The target was a thioesterase domain-containing protein.

Target sequence: MTTLWISHTQPRRIRRSPPHHPSCIHASTLVYKAVCTMQVTIRPHHLAANGYLHAGTVVTLADTACGFGCLASLPEGAHNFTTIELKSNFLRTATSGRLRATATLVHGGRRTQVWDATVVDDDERTLALFRCTQMLLYPK

Starting minibinder: DDTLRKMIKFVKEQLKGKIKAYNDLLEAYNDKDPSEEEKKRAKQALINVESQIDFLMDLLEDLEEEAKEKN

A model of the two together, with the target as the first chain:
């Protein structure tokens, strides 16, 4: 299983397993071979005037986790990607503590990847669901 | 290939794109005499893009600080 850890509030070592790791196979599905986890501490500028998180903060955390997962899971010959579709469902909000996005590879094709991400708070309550499709870019 | 360097490069590219999008929205907002509906939509889009820029700038700062500690 490939896992990346990033913290906004304290310097942390970014830990990463060797990039191959489709070998981290879930018993339930092949599509959960790659995982990227990111974490950020809520800061005052993440909050809207009403004291709740900006939707942009939540969606960007999820999108970035998916992007890092995609970069770590690029198939042979691909050098980058571009996101061609995304969707968010905002279920709850938070005012303090940490946000954790866990991005999981759902489809790892030659031309596209699909990633799911879930954003949770410190109490493991789901704040958002996110899915995106990346088009993989190959040299001409 | 250094994963941290790849992540920093990715975040910088995302930031450039979001900053360009912000500036394009701001130009459209200030260009001509937009309707009140157009102003409202542009303002909402600007707020949303701004929050994305703020997140990416925070992330980039943390990643670059991590890179300095590794060197």
């Amino acid at each position: 299983m490939t896992t990346l850890w990033i913290s906004h509030t304290q310097p942390r070592r970014i830990r990463r397993s060797p990039p191959h790791h489709p070998s981290c196979i879930h018993a339930s599905t092949l599509v959960y071979k790659a995982v990227c986890t990111m974490q950020v501490t809520i800061r005052p500028h993440h909050l809207a005037a009403n004291g709740y998180l900006h939707a942009g903060t939540v969606v960007t955390l999820a999108d970035t986790a998916c992007g890092f997962g995609c970069l770590a899971s690029l198939p042979e010959g691909a050098h980058n990607f571009t996101t061609i579709e995304l969707k968010s469902n905002f279920l709850r909000t938070a005012t303090s503590g940490r946000l954790r996005a866990t991005a999981t590879l759902v489809h790892g094709g030659r031309r596209t990847q699909v990633w799911d991400a879930t954003v949770v708070d410190d109490d493991e309550r789901t704040l958002a669901l996110f899915r995106c499709t990346q088009m993989l870019l190959y040299p001409k | 290939d250094d994963t941290l360097r790849k992540m920093i490069k990715f975040v910088k590219e995302q930031l450039k794109g979001k900053i360009k999008a912000y500036n394009d929205l701001l130009e459209a907002y200030n260009d001509k005499d937009p309707s009140e509906e157009e102003k409202k939509r542009a303002k909402q889009a600007l707020i949303n893009v701004e929050s994305q820029i703020d997140f990416l700038m925070d992330l980039l700062e943390d990643l670059e600080e991590e890179a300095k500690e590794k060197n």

All structures and binding effects described here were computed with a model, not measured.

## Variant 1

Gln14Lys changed a residue in the binder's first helix with no steady target contact, and Leu59Ile a second-helix residue lying against target Met38 and Phe68. The modelled interaction got stronger, and this variant became the baseline. In a shifted pose, Ile59 kept both partners, while Lys14 formed a salt bridge with target Asp63. That charge pairing probably helped, though neither mutation was tested alone.

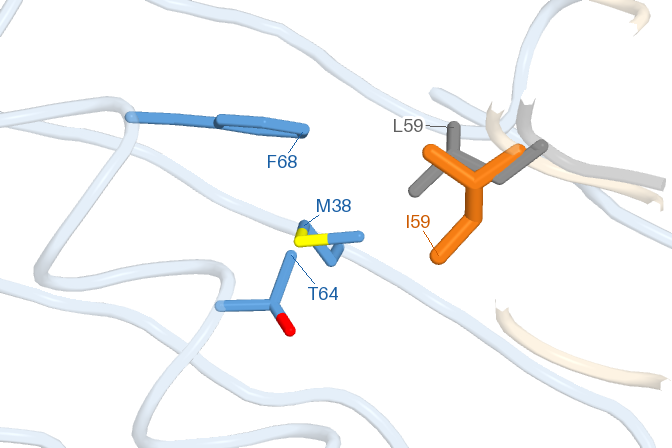
Leu59Ile by target Met38, Thr64 and Phe68, with the old side chain gray, the new one orange and target residues blue. Here and below, any dashes link polar atoms that lie close in one sampled model; the text counts only contacts that most of the models share.

## Variant 2

Phe10Tyr altered a first-helix ring resting on target Thr64, Gly67, Phe68, Leu71 and Phe81. Gln52Lys replaced a second-helix hydrogen bond partner of target Thr60. Computed binding went down. Tyr10 kept all but Thr64, and Lys52 lost the hydrogen bond. The binder also slipped away from target Ala72 and His46, so the cost may have been spread out.

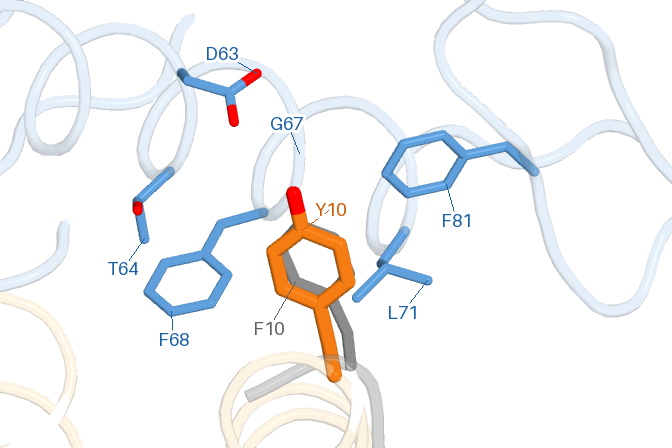
Phe10Tyr among target Thr64, Gly67, Phe68, Leu71 and Phe81.

## Variant 3

Lys14His replaced the partner of target Asp63, and Gln44Phe a second-helix residue touching target Ala49. The calculation disfavored the pair. His14 only grazed Asp63, and Phe44 brushed target Ala48 and His54. Histidine, shorter than lysine and mostly uncharged, was probably a poor substitute in the salt bridge.

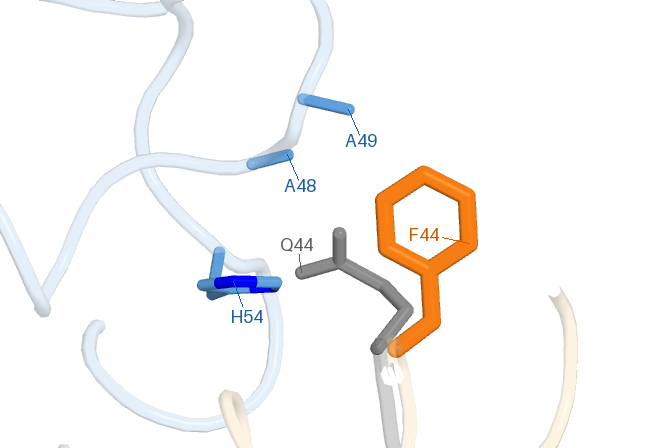
Gln44Phe near target Ala48, Ala49 and His54.

## Variant 4

Lys18Ser shortened a side chain that just reached target Thr60. Ser51Leu replaced one that touched target His46 and hydrogen-bonded to Thr57. The predicted effect was negative. Ser18 made no steady contact, and Leu51 hardly met Thr57. Lacking a hydroxyl, leucine could not keep the bond, a plausible source of the loss.

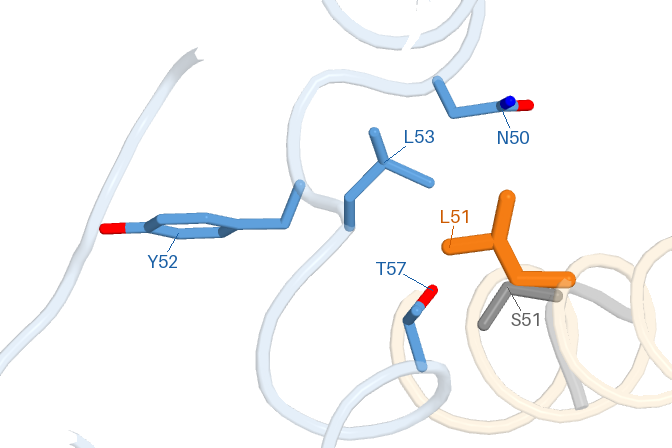
Ser51Leu beside target Leu53 and Thr57.

## Variant 5

Met7Pro and Ile59Asp changed one residue in each helix. Both had contacted target Phe68, with Met7 also reaching Leu71 and Ile59 reaching Met38. The modelled interaction became far weaker, and no reliable pose emerged. Proline can break a helix, and aspartate is costly to bury against nonpolar groups, so either could have been responsible.

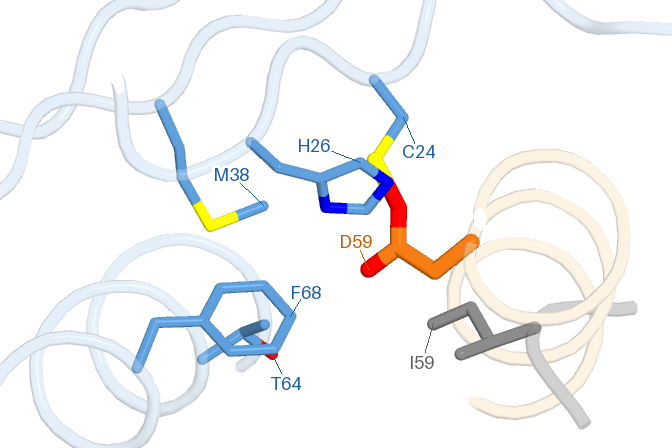
Ile59Asp with target Met38, Thr64 and Phe68.

## Variant 6

Leu56Ala trimmed a side chain lying on target Thr60, while Leu63Tyr enlarged one on target Phe68. Computed binding fell sharply. The model could not place the binder with confidence, leaving the cause uncertain. Alanine may have left a gap, or tyrosine may have been too bulky.

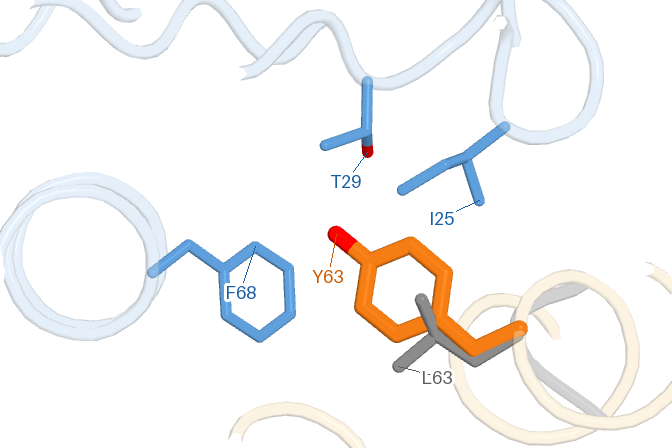
Leu63Tyr, overlaid on the earlier pose, near target Ile25, Thr29 and Phe68.

## Variant 7

Lys14Gln restored the starting residue opposite target Asp63, and Gln52Glu put a charge where glutamine had touched target Gly56 and bonded to Thr60. The variant was disfavored by the calculation. Both new residues made only faint contact, and binder Leu63 left target Phe68. As in variant 3, losing the salt bridge accompanied the decline, suggesting that it mattered.

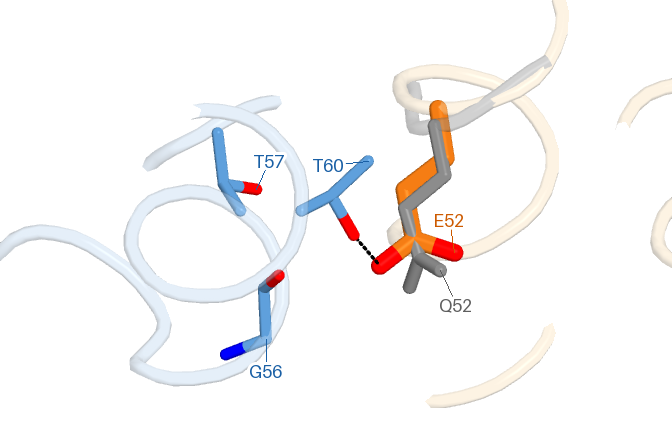
Gln52Glu beside target Gly56, Thr57 and Thr60.

## Variant 8

Thr3Val removed a hydroxyl next to target Ala72, and Leu63Val shortened a contact with target Phe68. Computed binding went up, and both mutations entered the baseline. Each valine kept its partner, and in the adjusted pose binder Phe55 gained target His46 and Leu99. These small nonpolar side chains may have let the helices settle more snugly.

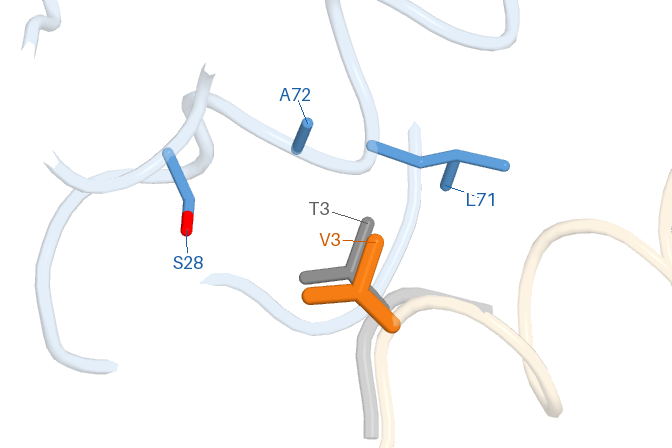
Thr3Val near target Leu71 and Ala72.

## Variant 9

Ile19Phe changed a residue with no steady target contact. Phe55Ile replaced a second-helix ring touching target Val40, His46, Thr57 and Leu99. Predicted binding was about the same, so the baseline stood. Phe19 stayed off the target, and Ile55 kept only Val40 and Thr57. New contacts elsewhere, including a hydrogen bond from binder Lys6 to the target His79 backbone, may have compensated.

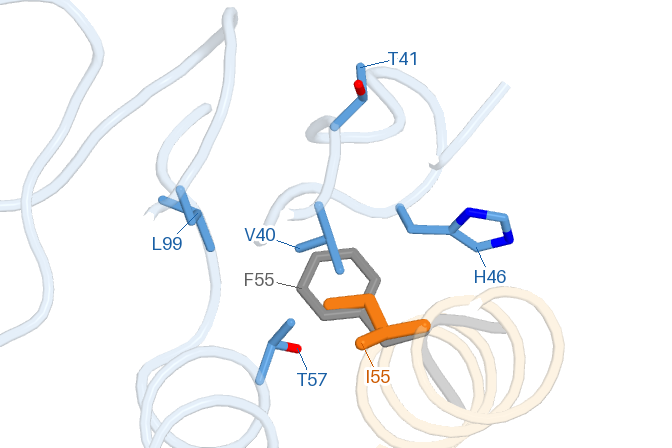
Phe55Ile among target Val40, His46, Thr57 and Leu99.

## Variant 10

Met7Phe and Asn48Tyr introduced rings where the old residues had touched target Phe68 and His54, respectively. The calculation showed no clear preference, and neither was kept. The binder adopted a different pose, with Phe7 against target Leu4, Met38, Thr64 and Phe68, and Tyr48 against Ala55 and Gly56. Broader contact in another pose did not mean a better predicted fit.

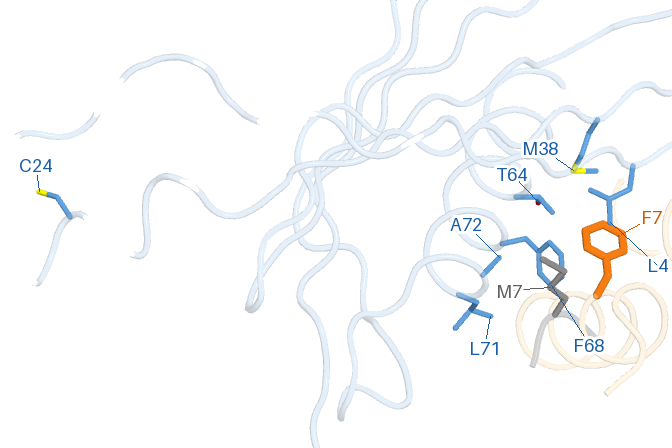
Met7Phe among target Leu4, Met38, Thr64 and Phe68.

## Variant 11

Phe10Tyr revisited the ring on the target's Thr64-to-Phe81 patch, now with Glu66Met, at a second-helix position lacking steady contact. The predicted effect was positive, making this the new baseline. Tyr10 kept every partner, Met66 grazed target Thr29, and binder Phe55 gained target Ile42. These small changes do not clearly explain the gain. They do suggest that the loss in variant 2 came from Gln52Lys or the earlier background.

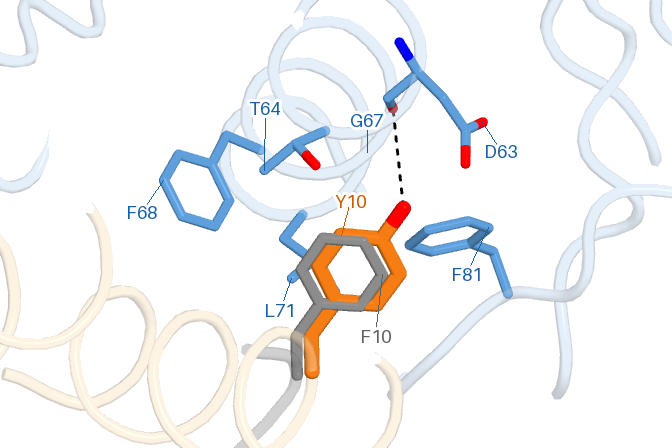
Phe10Tyr against target Thr64, Gly67, Phe68, Leu71 and Phe81.

## Variant 12

Phe55Tyr added a hydroxyl to the ring nestled among target Val40, Ile42, Leu53, Thr57 and Leu99. Lys70Gln changed a residue away from the interface. The modelled interaction weakened. Gln70 made no steady contact, and Tyr55 kept only Val40 and Thr57. Isoleucine had been tolerated with those same partners, so the likelier problem was a hydroxyl in a mostly nonpolar pocket.

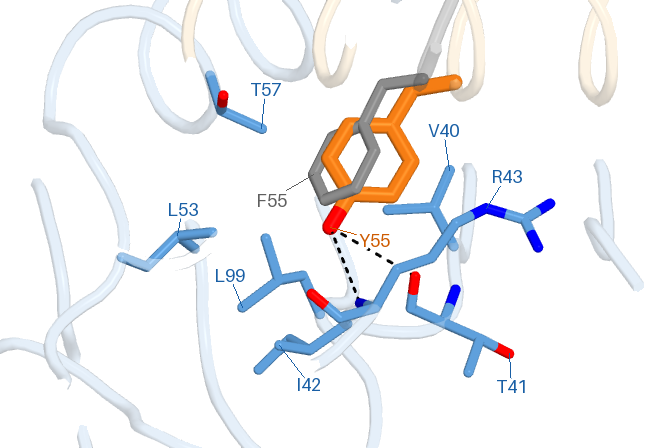
Phe55Tyr among target Val40, Ile42, Leu53, Thr57 and Leu99.

## Variant 13

Phe55Ile returned to that pocket alongside Asp62Gly, which removed a side chain touching target Ala27 and Ser28 and hydrogen-bonding to Thr29. Computed binding hardly moved, and the baseline was retained. Ile55 held Val40 and Thr57, while Gly62 only brushed target Ile25. The contacts do not explain this tolerance, but the Thr29 bonds appeared dispensable.

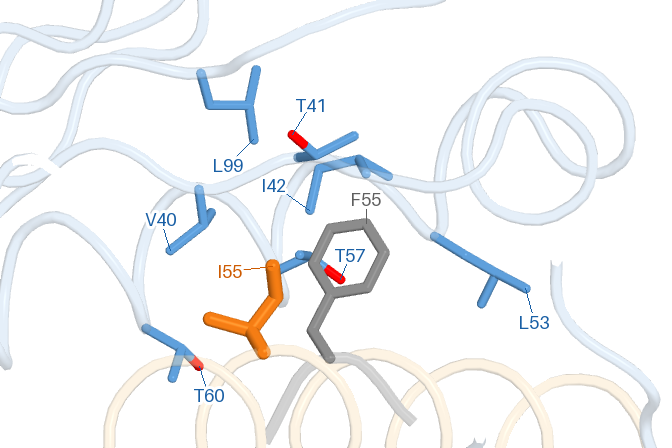
Phe55Ile near target Val40, Ile42, Thr57 and Leu99.

## Variant 14

Lys6Ile replaced a first-helix residue lying along target Leu71 and His79. Asp54Lys reversed the charge of one hydrogen-bonded to target His45 and His46. The predicted effect was strongly negative. Ile6 kept only Leu71, Lys54 touched His45 without either bond, and the pose shifted. A long, positive side chain may suit these histidines poorly, although Lys6Ile could share the blame.

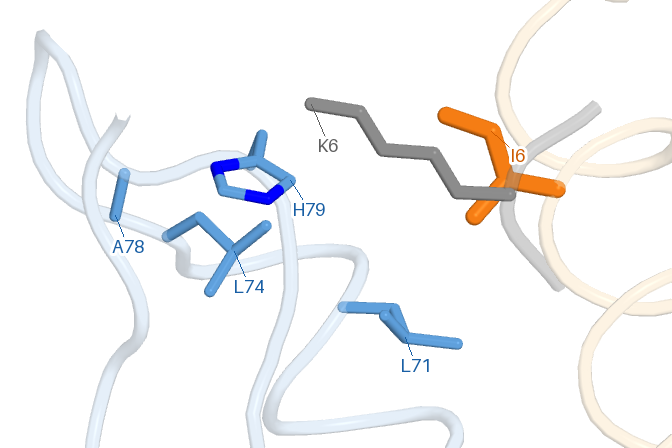
Lys6Ile near target Leu71 and His79.

## Variant 15

Gln52Glu again changed the residue on target Gly56, Thr57 and Thr60, this time with Lys70Ser, away from the interface. The modelled interaction was essentially unchanged, and neither was adopted. Glu52 lost Thr60 but kept the other two, while Ser70 made no steady contact. The Thr60 hydrogen bond thus seemed optional, pointing to Lys14Gln as the likelier cause of the decline in variant 7.

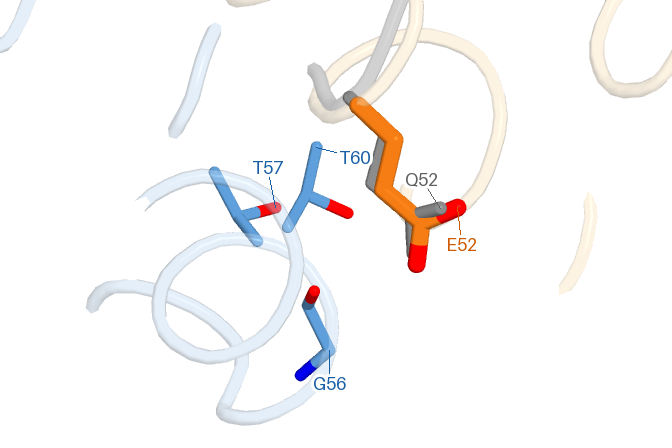
Gln52Glu by target Gly56, Thr57 and Thr60.

## Variant 16

Asn48Glu replaced a residue touching target His54 and bonded to Thr57, while Phe55Ile again reduced the ring in the Val40 pocket. The predicted effect was neutral, leaving the baseline in place. Glu48 kept His54 and bonded to the target Gly56 backbone, perhaps an even trade. Ile55 once more held Val40 and Thr57.

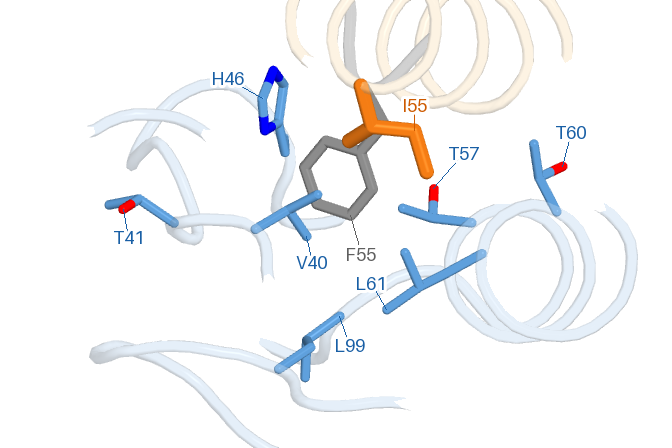
Phe55Ile beside target Val40, Thr57 and Leu99.

## Variant 17

Val3Ala shrank the contact with target Ala72, and Asp62Leu replaced the hydrogen bond partner of target Thr29. The calculation strongly disfavored this variant. Ala3 barely reached target Leu71 and Ala72, and Leu62 instead met target Thr2, Thr3 and Leu4 in a shifted pose. Since glycine had been tolerated at position 62, leucine's bulk or the thinner packing at position 3 seemed likelier causes than the lost bonds.

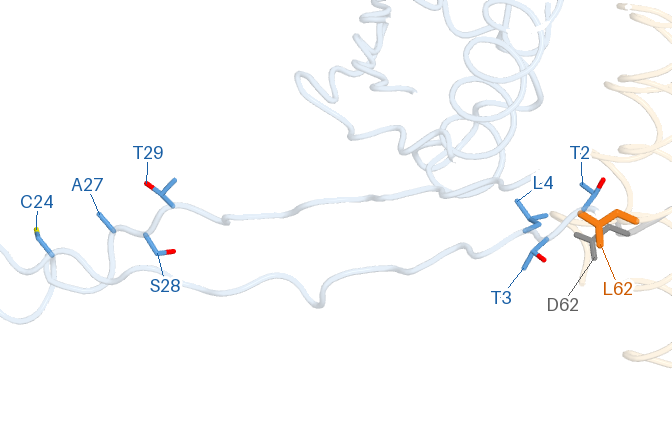
Asp62Leu with target Thr2, Thr3, Leu4 and Thr29.

## Variant 18

Asp33Asn altered a binder loop residue with no steady contact, and Asn48Glu again replaced the partner of target His54 and Thr57. Computed binding stayed about level, and the baseline remained. Asn33 stayed off the target, and Glu48 repeated its bond to the Gly56 backbone, suggesting that either polar residue could serve there.

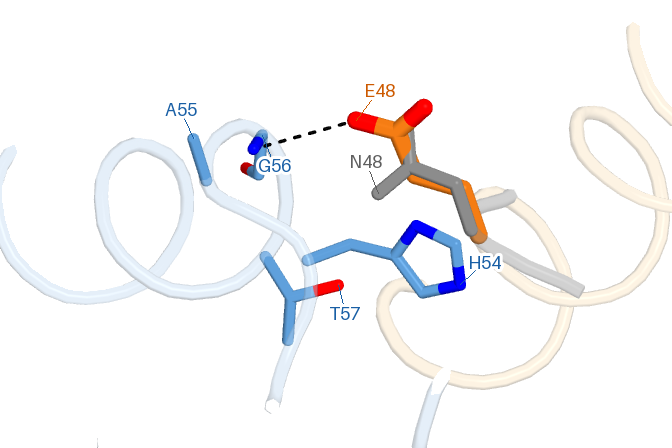
Asn48Glu near target His54, Gly56 and Thr57.

## Variant 19

Ile47Tyr enlarged a residue on target His46, and Asp54Thr replaced the one bonded to target His45 and His46. The calculation found little difference, so neither was kept. Tyr47 skimmed target His8 and His54, while Thr54 touched His45 and His46 without hydrogen bonds. Lost bonds alone therefore probably did not account for the steep fall in variant 14.

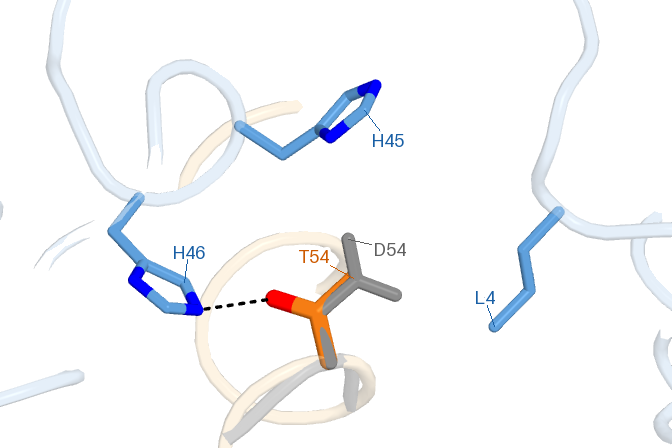
Asp54Thr beside target His45 and His46.

## The final design

Variant 11 was the best overall, carrying Thr3Val, Phe10Tyr, Gln14Lys, Leu59Ile, Leu63Val and Glu66Met. Its predicted binding was far stronger than the starting design's, and its interface was modelled with confidence.

Final sequence: DDVLRKMIKYVKEKLKGKIKAYNDLLEAYNDKDPSEEEKKRAKQALINVESQIDFLMDILEDVEEMAKEKN

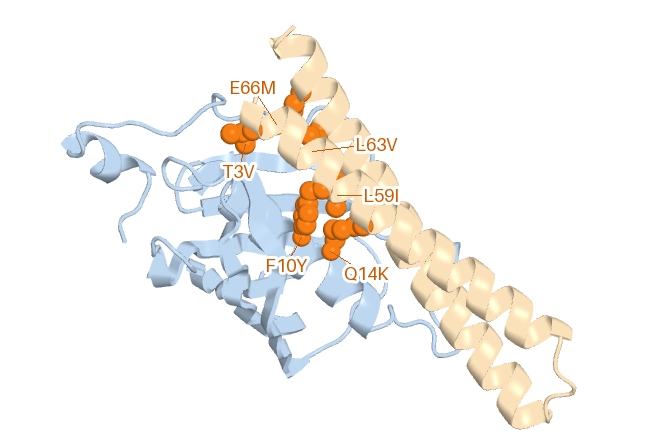
The final complex, with the target pale blue, the binder pale orange and side chains that differ from the start as orange spheres.

## What the predictions favor

The predictions favored nonpolar packing by both binder helices on the target helix bearing Phe68, Leu71 and Ala72. Binder Val3, Met7, Val11, Ile59 and Val63 supplied it, together with an aromatic ring at position 10. Position 55 needed a hydrophobic side chain, phenylalanine or isoleucine, for the pocket at target Val40.

Among the polar contacts, the calculations favored Lys14 opposite target Asp63 and a small hydrogen-bonding residue at position 51 beside Thr57. Binder positions 48, 52, 54 and 62 tolerated some substitutions that moved or removed their hydrogen bonds.

Because mutations came in pairs, the warnings are inferences. The steepest predicted losses came with proline at 7 and aspartate at 59, alanine at 56 and tyrosine at 63, isoleucine at 6 and lysine at 54, and alanine at 3 and leucine at 62. The predictions also argued against tyrosine at 55, leucine at 51, lysine at 52 and giving up the positive charge at 14.